Designing a nanobody against an Altibacter DUF4136 protein

A phenylalanine on a helix, flanked by a strand and short loops, marks this site on the target, a DUF4136 domain-containing protein from Altibacter.

Target sequence: MRGTIVMMLLLFSIANTGCASFKTSIVYTYTDMNNNTYHISGNKVRFDPVTASESSSGYYSGGTPFACILSEKSFLQIASLAESLLDASETHRTKRAMRTAILSSTENGSRRSVILAPSEARETLETLLASLRPD

Starting nanobody: QVQLQESGGGLVQAGGSLRLSCAASGITSSIFRMAWYRQTPGKQRERIAIIIYDFLPSYVDSVKGRFTISRDDAKNTMYLQMNSLIPEDTAVYYCNLRIVRNYEFYRFWGRGTQVTVSS

In silico complex, binder last:
Amino acid sequence: MRGTIVMMLLLFSIANTGCASFKTSIVYTYTDMNNNTYHISGNKVRFDPVTASESSSGYYSGGTPFACILSEKSFLQIASLAESLLDASETHRTKRAMRTAILSSTENGSRRSVILAPSEARETLETLLASLRPD
Amino acid sequence: QVQLQESGGGLVQAGGSLRLSCAASGITSSIFRMAWYRQTPGKQRERIAIIIYDFLPSYVDSVKGRFTISRDDAKNTMYLQMNSLIPEDTAVYYCNLRIVRNYEFYRFWGRGTQVTVSS
Repeated sequence: MRGTIVMMLLLFSIANTGCASFKTSIVYTYTDMNNNTYHISGNKVRFDPVTASESSSGYYSGGTPFACILSEKSFLQIASLAESLLDASETHRTKRAMRTAILSSTENGSRRSVILAPSEARETLETLLASLRPD
Repeated sequence: QVQLQESGGGLVQAGGSLRLSCAASGITSSIFRMAWYRQTPGKQRERIAIIIYDFLPSYVDSVKGRFTISRDDAKNTMYLQMNSLIPEDTAVYYCNLRIVRNYEFYRFWGRGTQVTVSS
């Protein structure tokens, strides 16, 4: 199924290249302060939490992995927060200190990665991502 | 197809004002990002003002307080109000639009409009 989805997206992209100035495929990766990671690609989100065996204590778990399909509204909200955080240099740090997170985007083969200090926008992004978790 | 057209450029004396417009046609999807860039000969294009989705506008320090980006979503038009112009603002100004369609971003550039500020 993954190969079929990728092939359909590639075919759709080829069909659209003559109509748009520049098509941009962006993948976001958000790693929270506990190293739990969200991957956002197209309409899909995958959550890869830290497991107890991976944690330094041997007891911490970031929860259950999940994957979901985004509505267009959720995608726009997540993408706008991610892009805003990537642009807000005052929230960036040079070292992975306590309470920092990592946000990355890959656009046209180019990767940007920033270390984020705590901020209201970061909390809003985490709340949106957490809201995707099935209960 | 999406097309962008800037207007409102021209020659103005220092201290004066101009309002640039960027009209977008062919929009059938959500507008994700609107931005103004400028470029002087021999230099890289600089993003000077941006609106991302429903966030408040953001500006580079050199124009903050003097320039205002805004939008009229009903007309798919973005504006740049430029006040207290100085000769250093002389450049070609470009609008840039990013839309979302089928969870993919599409970037569009205008052709540019010249702004010349005389001393």

Every structure and effect described here comes from computational prediction rather than measurement. Numbering is sequential along each chain and follows no antibody scheme.

That phenylalanine is target F75. The binder's CDR3 meets it and the strand around target F22 to I26, while CDR1 and CDR2 lie farther along the helix. Each mutant changes the binder and is compared with the running best, initially the starting nanobody.

1. In what direction, if any, would I to F at position 50 with Y to S at position 103 move predicted binding? Result: Sharply downward. Binder I50 in CDR2 only grazes target D87, but Y103 in CDR3 nestles against target G42, N43, L70, S71, E72 and F75, hydrogen bonding to the backbone of L70 and E72. The mutant cannot be placed reliably on the target. Losing the tyrosine ring is the likelier cause, though neither change is tested alone.

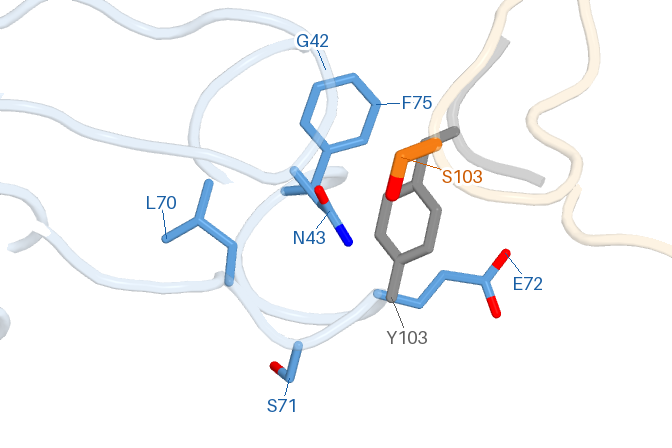
Y to S at position 103, with the old side chain gray, the new one orange, and target G42, N43, L70, S71, E72 and F75 blue. In every panel, a dashed line is a polar contact in that particular model; the discussion ignores those that don't recur across predictions.

2. Would the mutant with F to Y at position 32 and Y to L at position 103 be a stronger or weaker candidate? Result: Much weaker, by prediction. Binder F32 in CDR1 originally rests on target A79, S80 and E83. Again no dependable arrangement emerges, so the new contacts are unknown. Leucine is hydrophobic but lacks tyrosine's flat ring and hydroxyl, which may explain the loss, although position 32 could contribute.

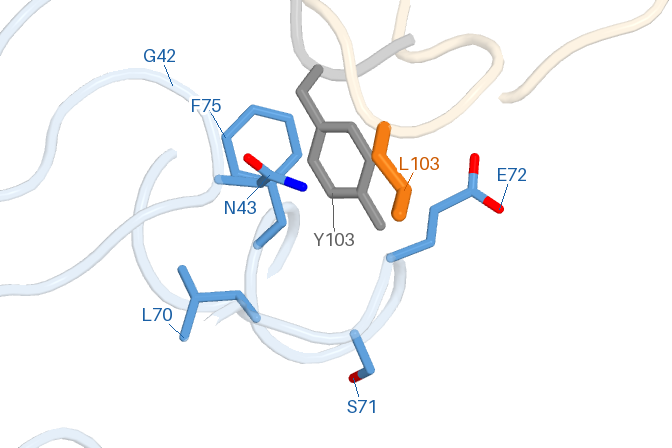
Y to L at position 103, beside target G42, N43, L70, S71, E72 and F75.

3. Does F to L at position 32 undermine what the running best already does well? Result: No, it improves predicted binding and is carried forward. Leucine keeps target A79 and S80 but gives up E83. Elsewhere, binder I52 reaches target D87, and binder F105 gains target Y28 and A79. The smaller side chain may let its neighbours settle closer to the target.

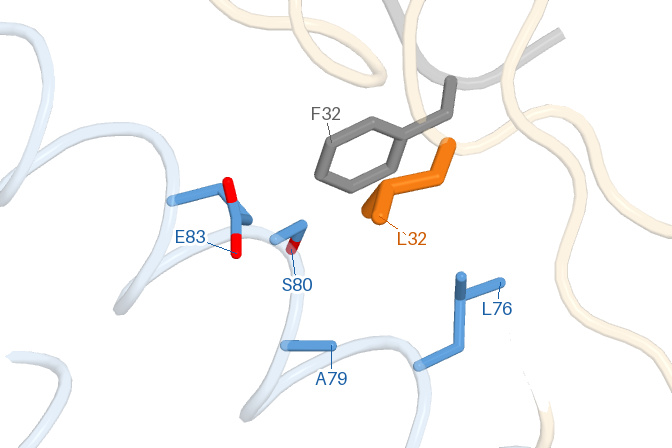
F to L at position 32, near target L76, A79, S80 and E83.

4. For D to N at position 54 with F to V at position 105, what is the direction of any change in binding? Result: Downward, with a large predicted deterioration. Binder position 54 makes no lasting contact in either form. Binder F105 in CDR3 spans target I26 and Y28 on the strand and F75 and A79 on the helix. Valine retains only I26 and the backbone hydrogen bond to target T24, suggesting that it is too short to bridge the two.

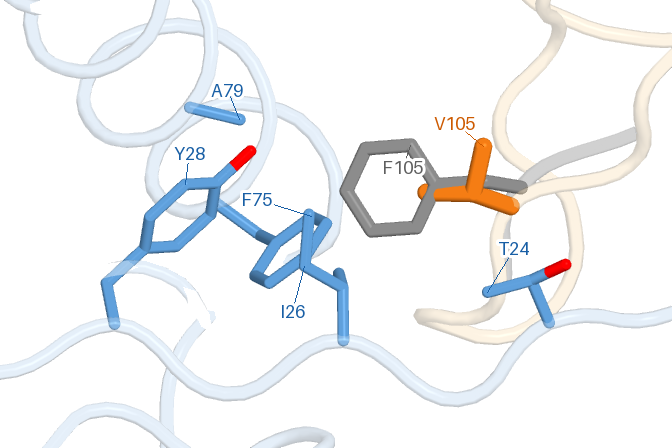
F to V at position 105, among target T24, I26, Y28, F75 and A79.

5. Is F to V at position 105 alone a gain, a loss or neutral for binding? Result: A large predicted loss. Valine again lets go of target Y28, F75 and A79, and binder R107 loses its backbone hydrogen bond to target F22. This change is enough to do the damage without position 54. The bond to target T24 survives, so it apparently cannot replace the ring's packing.

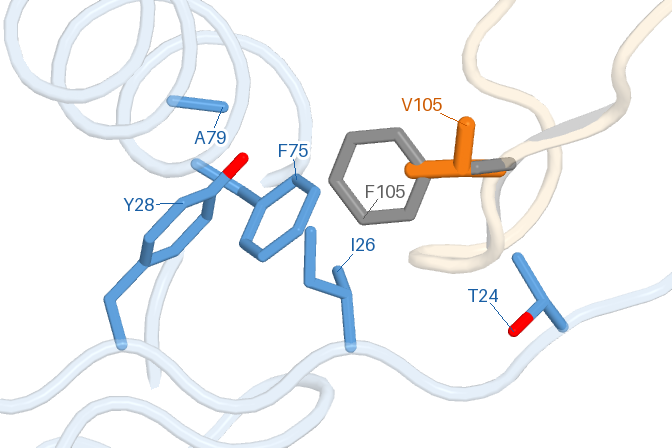
F to V at position 105 on its own, with target T24, I26, Y28, F75 and A79.

6. Does Y to D at position 53 improve binding, or is it a liability? Result: It is a predicted liability. Binder Y53 in CDR2 lies against target L76 and S80. Aspartate stays on S80 and hydrogen bonds to it, but leaves L76. A short, charged side chain is probably a poor cover for that hydrophobic leucine.

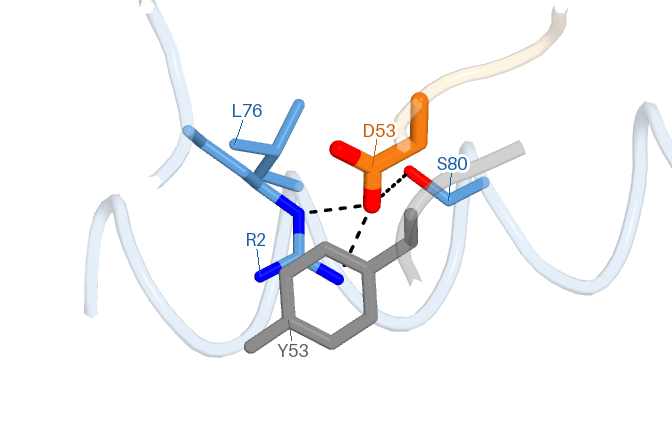
Y to D at position 53, with target R2, L76 and S80.

7. Which way, if any, would I to Y at position 52 with R to E at position 107 move predicted binding? Result: Upward, and both changes join the running best. Binder I52 in CDR2 touches target E83 and D87, whereas tyrosine lies along E83 and S84 and hydrogen bonds to D87, plausibly suiting this polar stretch. In CDR3, binder position 107 keeps its backbone bond to target F22 but loses a salt bridge to the target's own E107. Elsewhere, binder E104 gains a hydrogen bond to target S25, and binder R33 loses a salt bridge to target E83. Neither change can be credited alone.

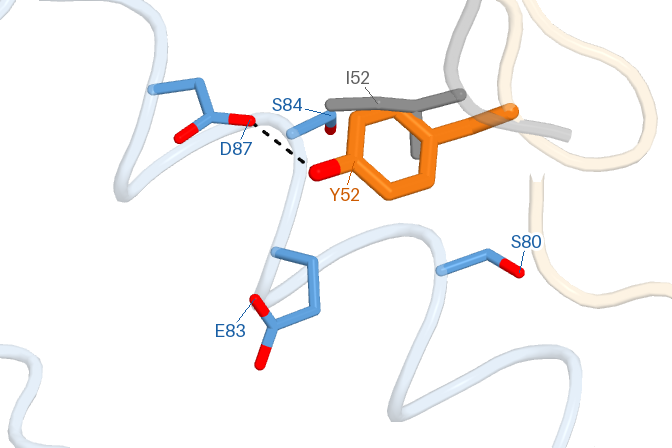
I to Y at position 52, alongside target S80, E83, S84 and D87.

8. Would S to N at position 58 make a stronger or weaker candidate? Result: Neither, as predicted binding is about equal, and the change is not kept. This CDR2 position has no steady contact with the target as either serine or asparagine.

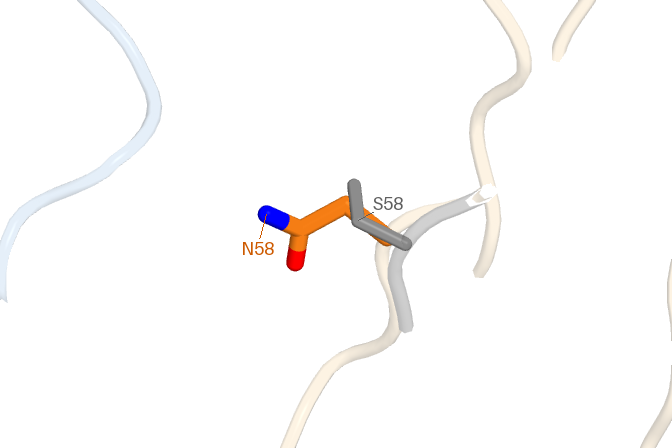
S to N at position 58, with no target residue near enough to draw.

9. Do N to G at position 102 and F to A at position 105 undermine the running best? Result: Yes, modelled binding weakens. Glycine preserves the backbone hydrogen bond from binder position 102 to target E72. Alanine keeps target T24 and I26 but loses F75 and A79, again pointing to the missing ring. The contacts do not explain why this loss is milder than with valine, and the rest of the binder also differs.

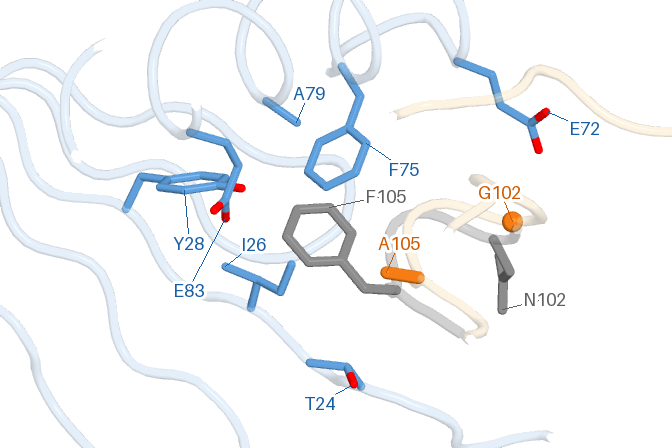
F to A at position 105 and N to G at position 102, with target residues including T24, I26, E72, F75 and A79.

10. For Y to N at position 53 with F to G at position 55, in which direction does binding shift, if at all? Result: No real shift is predicted, and the running best stands. Asparagine keeps target L76, unlike the earlier aspartate, and adds a backbone hydrogen bond to target S80. Glycine gives up the packing of binder F55 on target S80 and L81, so that CDR2 ring is either dispensable or compensated for.

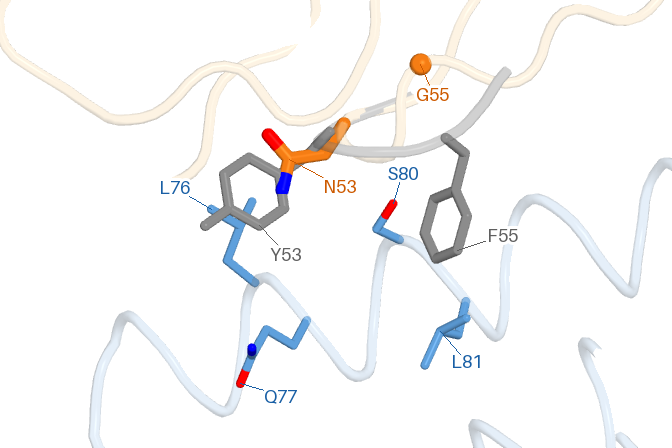
Y to N at position 53 and F to G at position 55, near target L76, Q77, S80 and L81.

11. Is L to I at position 56 a gain, a loss or neutral? Result: Neutral for predicted binding, and it is not kept. Neither CDR2 side chain holds a contact with the target. Nearby, binder Y53 gains a backbone hydrogen bond to target S80 as binder F55 slips off that serine.

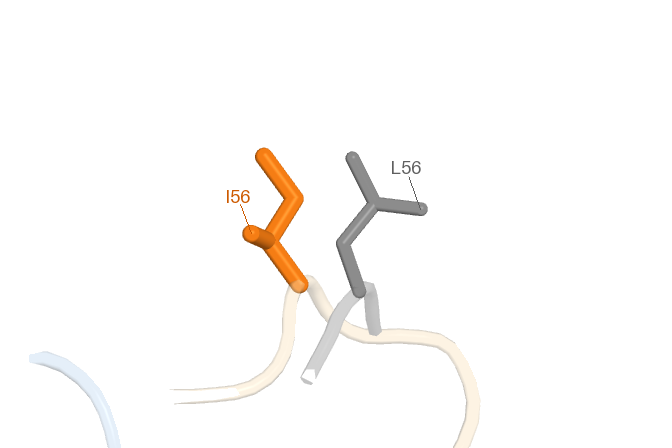
L to I at position 56, with no target residue within drawing range.

12. Do Y to K at position 103 and F to Y at position 105 improve binding, or are they a liability? Result: They are a severe predicted liability. Both original rings lean on target F75, and the mutant has no trustworthy placement. Lysine replaces a ring with a flexible, charged chain, while tyrosine brings a hydroxyl into largely hydrophobic surroundings. Either could be responsible.

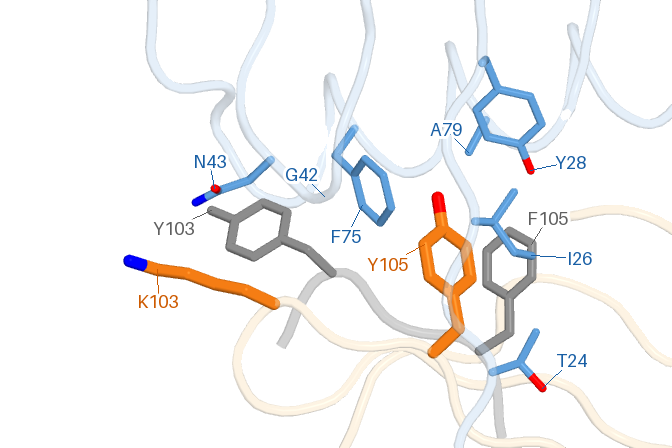
F to Y at position 105 and Y to K at position 103, with target residues including I26, G42, N43, F75 and A79.

13. In what direction, if any, would V to K at position 100 with Y to W at position 106 move predicted binding? Result: Far downward. Binder V100 in CDR3 sits on target F75 and L76, whereas lysine merely brushes E72. Binder N102 also loses its bond to target E72, and binder Y103 releases target L70. Tryptophan broadens position 106's contact from target K23 to include S21 and F22, so a charge at the hydrophobic patch is the likelier, though unproven, cause.

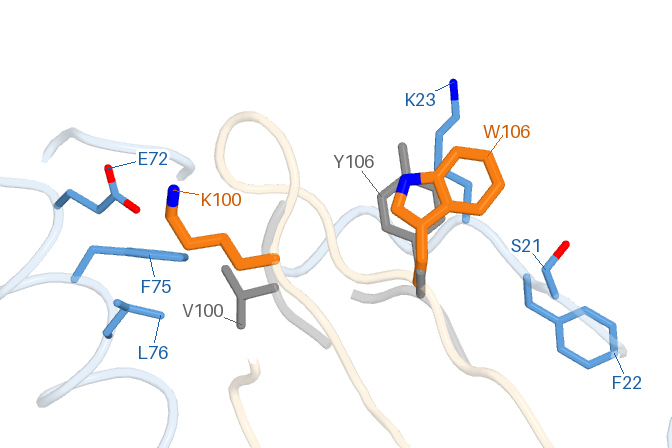
Y to W at position 106 and V to K at position 100, with target S21, F22, K23, E72, F75 and L76.

14. Would S to G at position 30 with F to L at position 55 give a stronger or weaker candidate? Result: Stronger, by prediction, and both changes are carried forward. Binder S30 in CDR1 rests on target L76, which glycine scarcely reaches. Leucine keeps target L81 but leaves S80. Meanwhile, binder Y53 gains a backbone hydrogen bond to target S80, and binder F105 reaches target E83. Trimming bulk may let the loops seat better, though the two contributions cannot be separated.

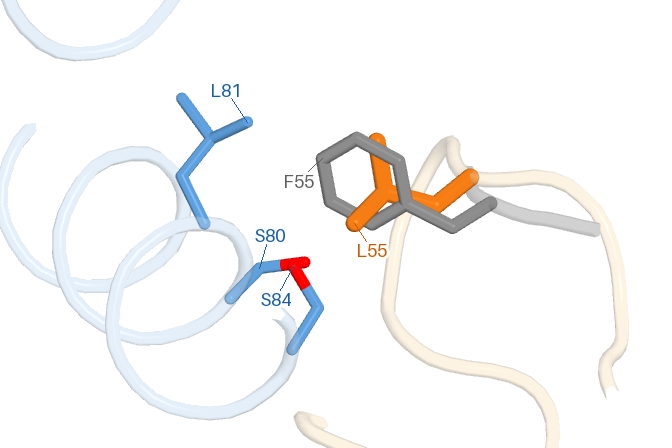
F to L at position 55, beside target S80, L81 and S84.

15. Do Y to R at position 52 and L to W at position 55 undermine the running best? Result: Yes, predicted binding falls steeply. Arginine forms a salt bridge with target D87 and keeps S84, but loses the tyrosine's packing on S80, E83 and D87. Tryptophan leaves target L81 and finds no steady partner. Charge pairing seems unable to offset the lost fit, though either change may dominate.

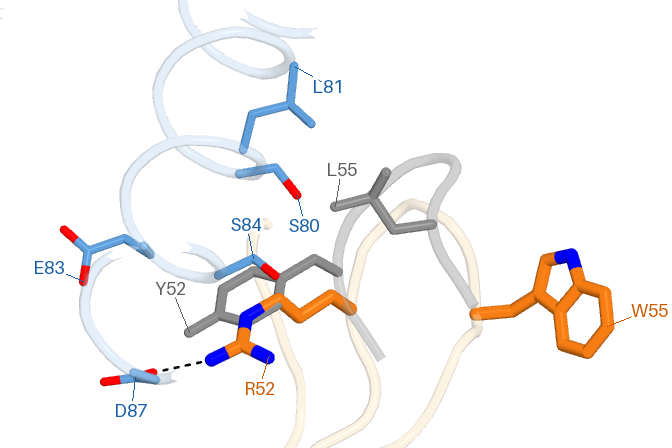
Y to R at position 52 and L to W at position 55, with target S80, L81, E83, S84 and D87.

The overall best is mutant 14, with a confidently modelled interface and far better predicted binding than the start. It carries S to G at position 30, F to L at 32, I to Y at 52, F to L at 55 and R to E at 107.

Final sequence: QVQLQESGGGLVQAGGSLRLSCAASGITSGILRMAWYRQTPGKQRERIAIIYYDLLPSYVDSVKGRFTISRDDAKNTMYLQMNSLIPEDTAVYYCNLRIVRNYEFYEFWGRGTQVTVSS

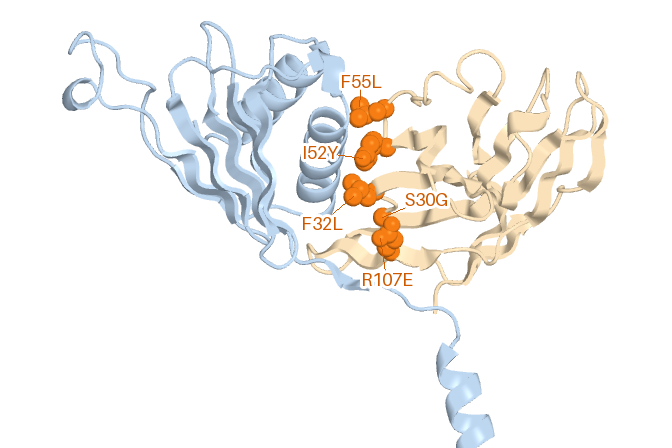
The final complex, with the target pale blue, the binder pale orange and side chains that differ from the start as orange spheres.

The predictions favor a hydrophobic CDR3 cluster around target F75: valine at binder position 100, tyrosine at 103 against the loops, and phenylalanine at 105 bridging strand and helix. Backbone hydrogen bonds from binder positions 105 and 107 hold the target strand. Along the helix, they favor leucine at binder position 32, a residue at 53 that covers target L76 and, on the evidence of paired changes, tyrosine at 52 and leucine at 55. They disfavor shrinking binder F105 or placing aspartate at 53, as well as the combinations that replace Y103, put lysine at 100, or pair arginine at 52 with tryptophan at 55.